Reading a minibinder's interface with a Rieske protein

An arginine, flanked by a glycine and an alanine in an exposed loop, stands out on our target, a Rieske (2Fe-2S) protein from Gemmatimonadaceae. The binding effects and structures described here all come from computation, not laboratory tests.

Target sequence: MHRATRRADGTAKYPIPAVDGATIDADNEVILVRTGGKVMAFALSCPHQRAMLKIKGGDTAFLCPKHKSEYRIDGEYIRGRATRSMDRRAITKDGRELVVDVDSVIQSDEDAAGWAAASVSV

Starting binder, 90 residues: MKKRTLEAVFNFRDKKGKLYSAIIRKSNKKDGKIVVSALRPVKKYPKFPDHDDEDDELTDRIFEELHEEADELAKKNGLKVIGADERWLN

The two are predicted to dock like this:
């Protein structure tokens, strides 16, 4: 189940992913990632110039197709012209569902602690 | 001519979260040399206010060379590259 239920209040709800990996919800501009017993949500756009990121295999999980910035599965910067890691979106767990604030942007270079904490244990 | 020197600031973090930066630049000439500044501790990620948005092969090619230097600097000093910004100096 990879499609979100969009809400009028600027949130999107997702089922907890059953397996590790990344899923793109293009309508809400969210990348949802399960890794290491956690789920996190990212903005779909690259921090550099807002190109839509693509999922890759291997050591680079995400690639900016415009300027070739590369990011790990947890959103951490690897290389490229971006000034920071992938932007995270606020995420909470509401019992059986994940709730993402699709208008939120948490920037790793402005709020490193908030960026690192923007995850839920699953 | 425009685009005489590509200058990048690279931002780094050590294992304890302390931040550093270095400036690395290369002139856009045949046989242009790469110049690397000393690593400096910083309190926040420096960025260029006049950074370059150019989407072209030349900028990408030279930037990749600068990033290779940043990777070597990070390796030698036990640091992780965590972001970059760049601009052309004319």
């Amino acid at each position: 189940m990879h499609r979100a239920t969009r809400r009028a209040d600027g949130t999107a709800k997702y089922p907890i992913p059953a397996v590790d990996g990344a899923t793109i919800d293009a309508d809400n501009e969210v990348i949802l990632v399960r890794t290491g017993g956690k789920v996190m949500a990212f903005a779909l756009s690259c921090p550099h110039q807002r190109a839509m990121l693509k999922i890759k295999g291997g050591d680079t999980a995400f690639l900016c197709p415009k300027h070739k910035s590369e990011y790990r599965i947890d959103g951490e910067y690897i290389r490229g012209r971006a000034t920071r890691s992938m932007d995270r979106r606020a995420i909470t767990k509401d019992g059986r569902e994940l709730v993402v604030d699709v208008d939120s942007v948490i920037q790793s270079d402005e709020d490193a602690a908030g960026w690192a904490a923007a995850s839920v244990s699953v | 001519m425009k685009k005489r020197t590509l200058e990048a600031v690279f931002n780094f973090r050590d294992k304890k979260g302390k931040l550093y930066s270095a400036i690395i630049r290369k002139s856009n000439k045949k046989d242009g040399k790469i110049v690397v500044s000393a690593l400096r501790p910083v309190k926040k990620y420096p960025k260029f206010p006049d950074h370059d948005d150019e989407d072209d092969e030349l900028t990408d090619r030279i930037f990749e060379e600068l990033h290779e230097e940043a990777d070597e600097l990070a390796k030698k000093n036990g640091l992780k590259v965590i972001g970059a910004d760049e601009r052309w100096l004319n």

That arginine is the target's Arg81, which starts out salt-bridged to the binder's Asp60 and Glu86. The binder's first helix lies against the target's Tyr77 to Arg81, while its third strand pairs with the backbone of the target's Ala82 and Thr83. Each candidate makes swaps in the baseline, the best binder so far, and is compared with it.

What consequence do histidine 67 to glutamine and alanine 84 to serine have for binding?

Prediction: Binding becomes stronger. In the helix, the binder's His67 only rested against the target's Tyr77 and Arg79. Gln67 still touches Arg79 and hydrogen-bonds to Tyr77 and the Gly80 backbone. On the strand, Ser84 keeps alanine's backbone pairing and adds hydrogen bonds to the target's Gly80 and Ala82 backbone. Small or flexible polar groups seem to suit this loop, though the credit cannot be divided. Both swaps enter the baseline.

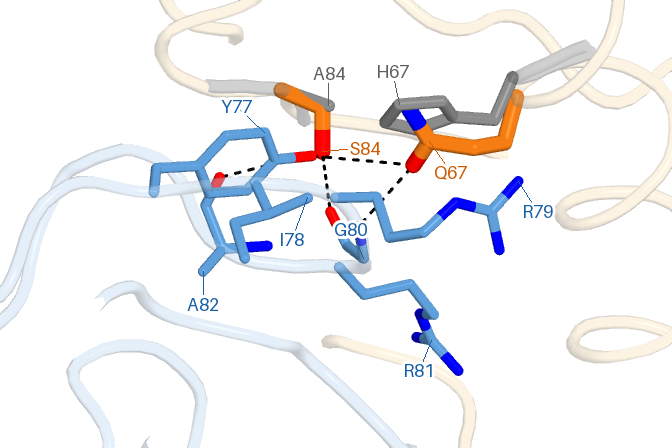
Histidine 67 to glutamine and alanine 84 to serine beside target Tyr77 to Ala82, with old side chains gray, new ones orange and target residues blue. Only one of the repeated predictions is pictured each time, with dashes for its possible hydrogen bonds; the description keeps to bonds found in a majority of the models.

Do aspartate 55 to serine and glycine 83 to histidine compromise binding?

Prediction: Yes, severely, and no reliable pose emerges. The binder's loop residue Asp55 had a salt bridge to the target's Lys66 and a hydrogen bond to its His67. Gly83, on the strand, only grazed the target. Lost charge or new crowding could be responsible.

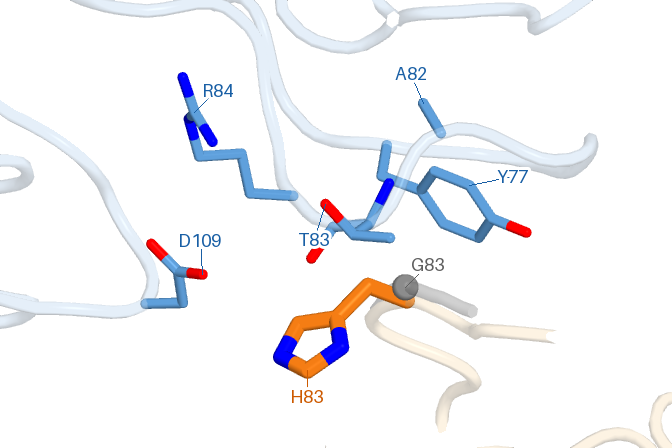
Glycine 83 to histidine near target Tyr77, Ala82, Thr83 and Arg84.

Do lysine 47 to serine and glutamine 67 to phenylalanine set the binder back from the baseline?

Prediction: Yes, they do. The binder's loop residue Lys47 formed salt bridges with the target's Asp109 and Glu110, whereas serine makes no lasting contact. Phe67 lies against the target's Tyr77 and Arg79 but cannot make glutamine's hydrogen bonds. Either loss may matter.

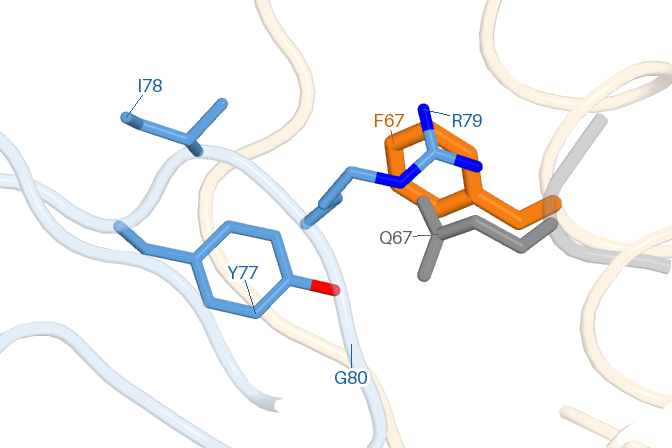
Glutamine 67 to phenylalanine beside target Tyr77 to Gly80.

Is binding preserved with glutamate 86 to tyrosine?

Prediction: No, it is reduced. Tyrosine on the strand still touches the target's Arg81, but without the salt bridge. The binder's loop also loses two links, from Glu54 to the target's Arg81 and from Asp55 to its Lys66, so the bulky ring may be disturbing its neighbours.

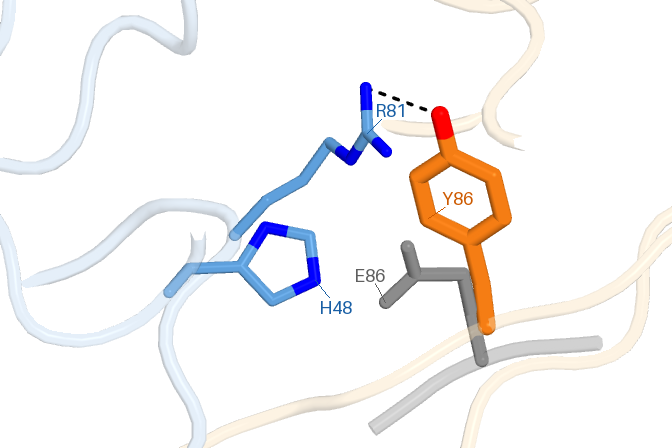
Glutamate 86 to tyrosine near target His48 and Arg81.

Is the binder improved by glutamine 67 to phenylalanine with aspartate 85 to glutamate?

Prediction: It appears not; binding worsens. Glu85 touches the target's Thr83 just as aspartate did. Phe67 again gives up the hydrogen bonds, and the binder's Asp71 loses its salt bridge to the target's Arg79. As the swap shared by two weaker candidates, phenylalanine is the likelier cause.

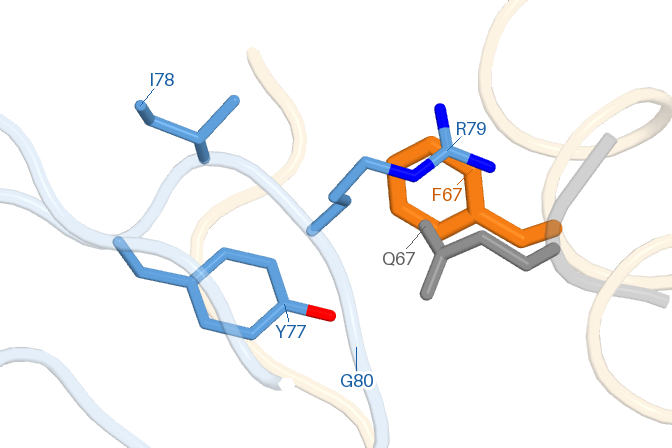
Glutamine 67 to phenylalanine near target Tyr77, Arg79 and Gly80.

What happens to binding with glycine 83 to tyrosine and serine 84 to glutamine?

Prediction: It becomes much weaker, with no dependable placement on the target. Both swaps enlarge the strand where it pairs with the target's Ala82 and Thr83. Backbone pairing needs a close approach, which larger side chains may obstruct.

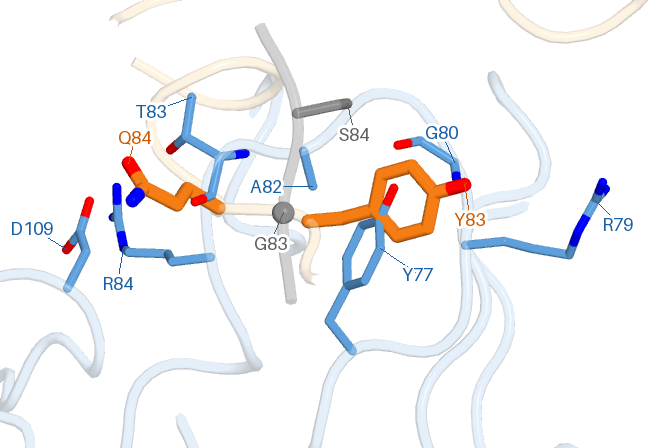
Glycine 83 to tyrosine and serine 84 to glutamine, overlaid on the baseline pose near target Tyr77, Gly80, Ala82 and Thr83.

Is binding compromised by glutamate 64 to tyrosine and glycine 83 to proline?

Prediction: Yes, it is. In the helix, position 64 trades a salt bridge with the target's Arg79 for contact with its Lys68 and a hydrogen bond to its His67 backbone. Pro83 presses against the target's Tyr77, Thr83 and Arg84, but the binder's Ser84 loses its bond to the target's Gly80. Proline's rigid ring may distort the strand.

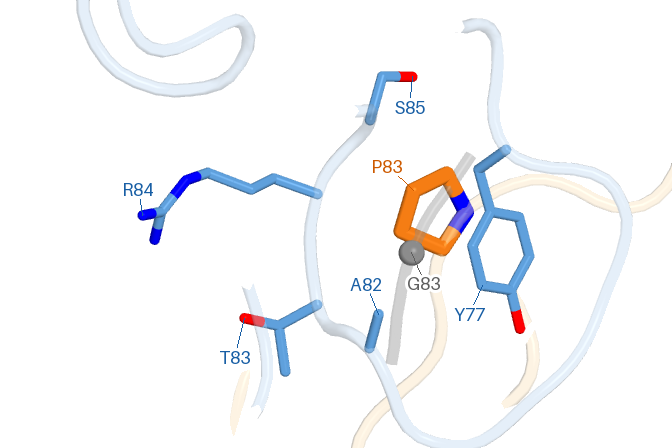
Glycine 83 to proline near target Tyr77, Thr83 and Arg84.

Do glutamate 54 to aspartate and phenylalanine 63 to tryptophan cost anything relative to the baseline?

Prediction: Yes, binding weakens. The loop's Asp54 keeps the backbone hydrogen bond to the target's Arg81, and the helix's Trp63 covers the target's Gly80 and Arg81 as phenylalanine did. The contacts do not explain the drop.

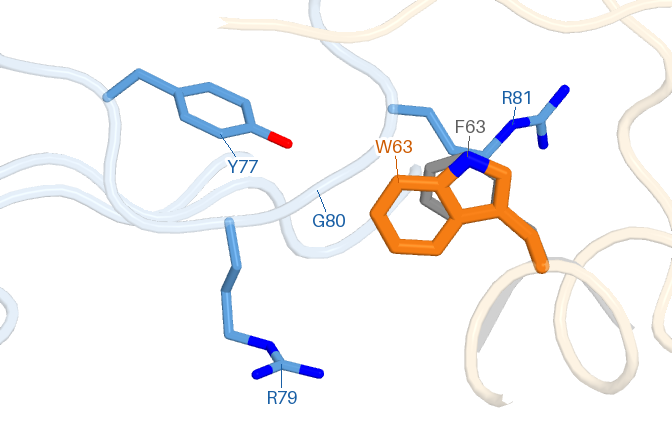
Phenylalanine 63 to tryptophan beside target Gly80 and Arg81.

Does binding survive isoleucine 82 to tryptophan?

Prediction: Yes, it is essentially preserved. This strand isoleucine only brushed the target, and tryptophan reaches the target's Glu76 with no evident benefit. The position seems to have room for bulk, but the baseline keeps isoleucine.

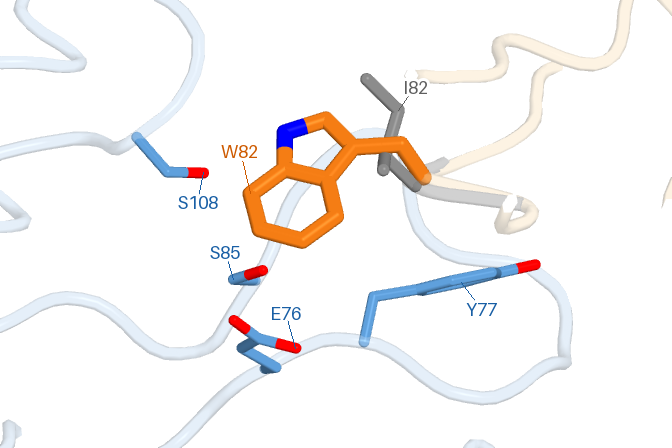
Isoleucine 82 to tryptophan near target Glu76 and Tyr77.

Do glutamate 54 to leucine and glutamine 67 to serine improve the binder?

Prediction: It appears not; binding worsens sharply. Leu54 retains the backbone bond to the target's Arg81, but Ser67 makes neither of glutamine's hydrogen bonds and scarcely reaches the target's Arg79 and Gly80. Serine is probably too short, although the lost charge at 54 may contribute.

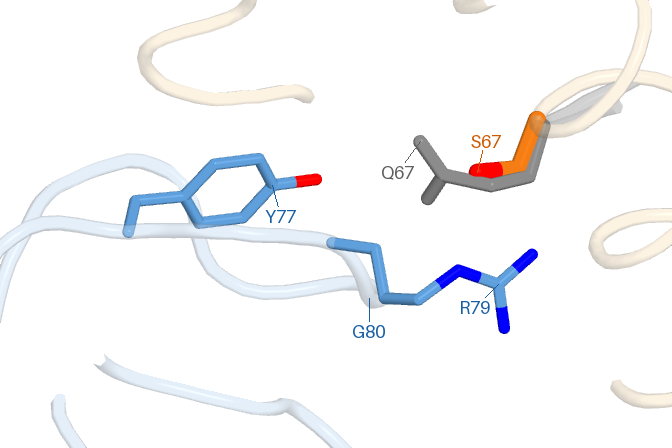
Glutamine 67 to serine near target Tyr77, Arg79 and Gly80.

What is the effect of glutamate 68 to aspartate and glutamate 86 to serine?

Prediction: Binding becomes stronger. The helix's Glu68 hardly touched the target's Arg79, while the shorter Asp68 forms a salt bridge with it. Ser86 gives up its salt bridge to the target's Arg81, so that pairing is dispensable here, and its loss may not be the whole reason tyrosine fared poorly. Both swaps are carried forward, their separate contributions unknown.

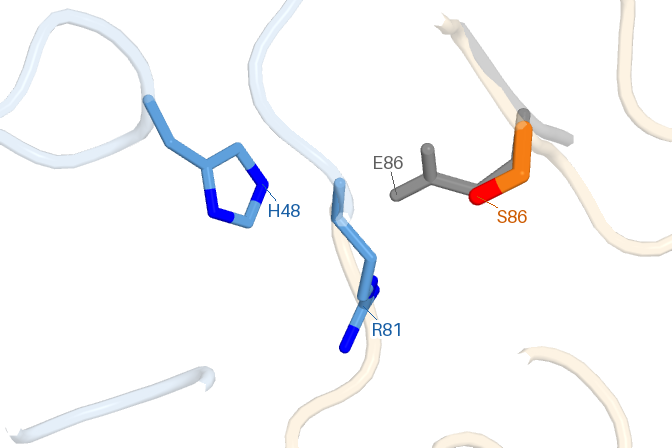
Glutamate 86 to serine near target His48 and Arg81.

Does proline 46 to valine compromise binding?

Prediction: It doesn't; it strengthens it. Neither residue holds a steady contact with the target. The binder's neighbouring Lys47 now rests against the target's Asp109, and Ser84 gains a bond to the target's Ala82 backbone while losing one to Thr83. The binder's Glu64 loses its salt bridge to the target's Arg79. Removing proline may let the loop settle differently, an indirect effect. Val46 joins the baseline.

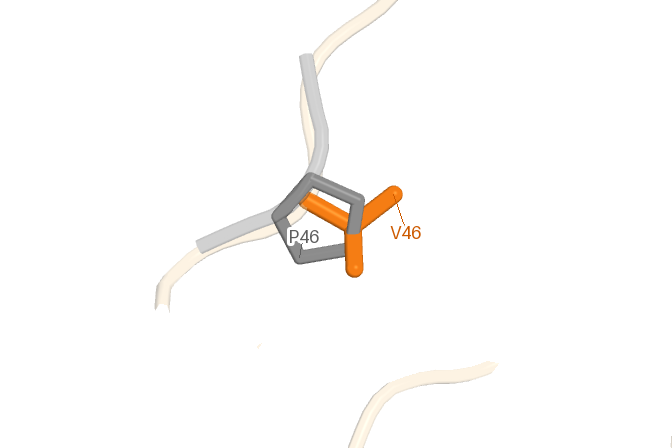
Proline 46 to valine, with no target residue close enough to draw.

Against this baseline, do tyrosine 45 to threonine and glycine 83 to methionine harm binding?

Prediction: Yes, greatly, and the binder adopts a different pose. Its loop residue Tyr45 lay against the target's Arg84 and Asp109, while Thr45 only skims the target's Glu29. Met83 ends up against the target's Glu29, Leu44 and Met52. Crowding on the strand, the missing ring or both may dislodge the binder.

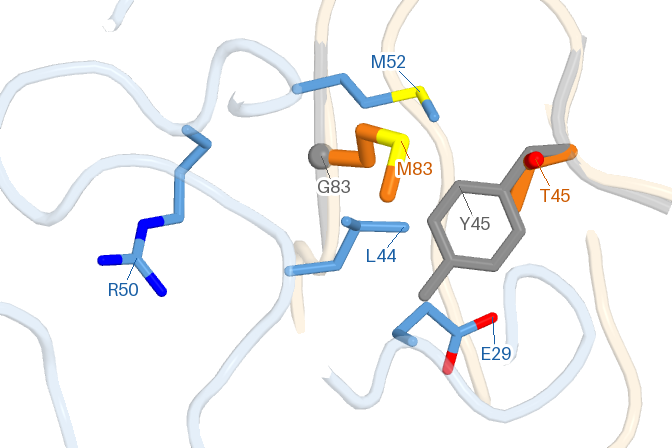
Tyrosine 45 to threonine and glycine 83 to methionine near target Glu29, Leu44 and Met52, with the earlier binder overlaid on the new pose.

Is binding retained with aspartate 55 to glutamate and phenylalanine 63 to leucine?

Prediction: Yes, at about the same level. Glu55 keeps the salt bridge to the target's Lys66 and the hydrogen bond to its His67. Leu63 still touches the target's Arg81, though no longer Gly80. Preserving the acid and the nonpolar surface seems sufficient. The baseline is unchanged.

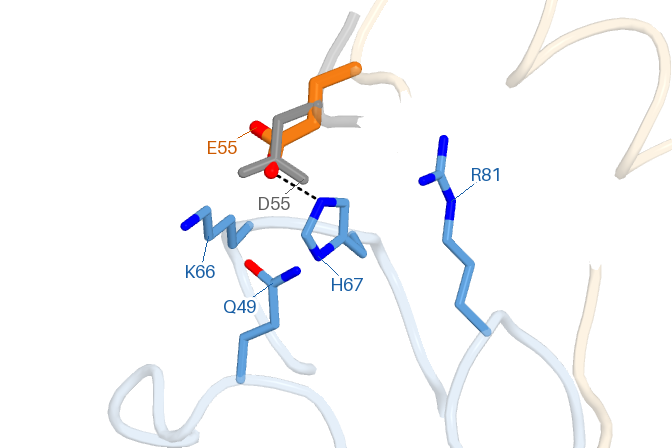
Aspartate 55 to glutamate beside target Lys66 and His67.

Is the binder improved by tyrosine 45 to arginine and serine 84 to glycine?

Prediction: It appears not; binding declines. Arg45 touches the target's Asp109 and hydrogen-bonds to its Thr83 backbone, but loses tyrosine's contact with the target's Arg84. Gly84 maintains backbone pairing, yet has no hydroxyl to offer the target's Gly80 and Ala82. Either could account for the decline.

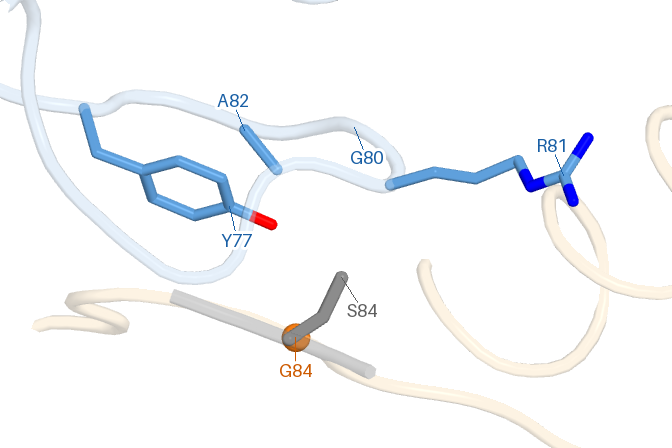
Serine 84 to glycine beside target Gly80 and Ala82.

What consequence do glutamate 54 to aspartate and glutamine 67 to glutamate have?

Prediction: Binding becomes far weaker, and no trustworthy pose remains. Glutamate has glutamine's shape but cannot donate a hydrogen bond to a backbone carbonyl such as that of the target's Gly80. It also adds charge beside the binder's Asp68 and Asp71. Still, Asp54 appeared in another weaker candidate and may share responsibility.

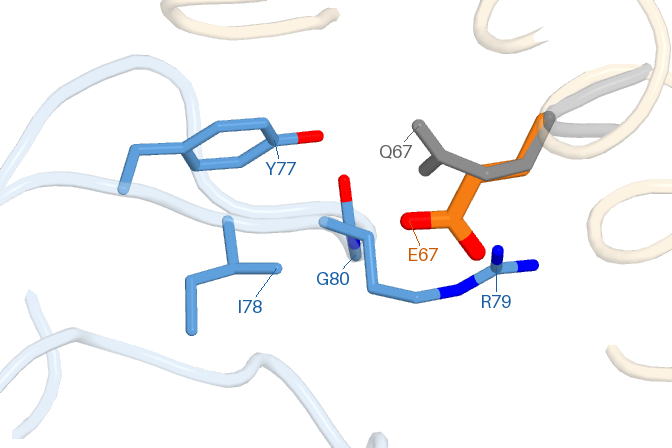
Glutamine 67 to glutamate, overlaid on the baseline pose beside target Tyr77 to Gly80.

The best design carries Val46, Gln67, Asp68, Ser84 and Ser86. It is predicted to bind far better than the starting binder, with a confidently modelled interface.

Final binder: MKKRTLEAVFNFRDKKGKLYSAIIRKSNKKDGKIVVSALRPVKKYVKFPDHDDEDDELTDRIFEELQDEADELAKKNGLKVIGSDSRWLN

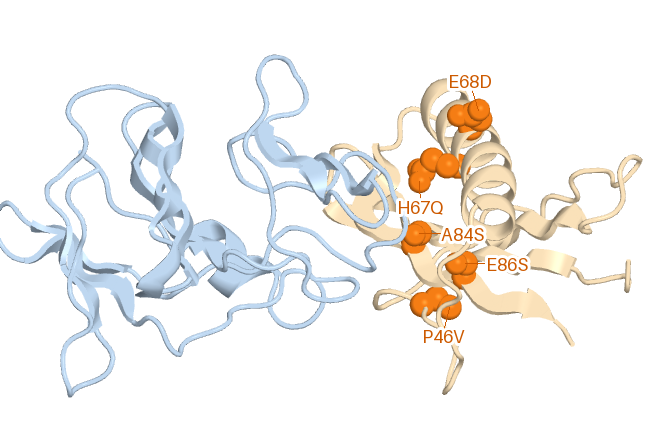
The final complex, with the target pale blue, the binder pale orange and the changed side chains as orange spheres.

For this target, the predictions favor a binder that grips the loop from Tyr77 to Thr83 with hydrogen bonds and meets its arginines with acids. The binder's Gln67 and Ser84 supply side-chain hydrogen bonds, Asp68 and Asp71 pair with the target's Arg79, and Asp60 pairs with its Arg81, against which phenylalanine or leucine at binder position 63 can rest. Toward the edges, they favor an acid at 55 for the target's Lys66 and His67, Tyr45 and Lys47 facing the target's Asp109, and valine over proline at 46.

The predictions argue against tyrosine at binder position 86, against phenylalanine, serine or glutamate at 67, and against replacing Gly83 or Ser84. Apart from the tyrosine, those warnings come from paired swaps, so they are less certain for any single position.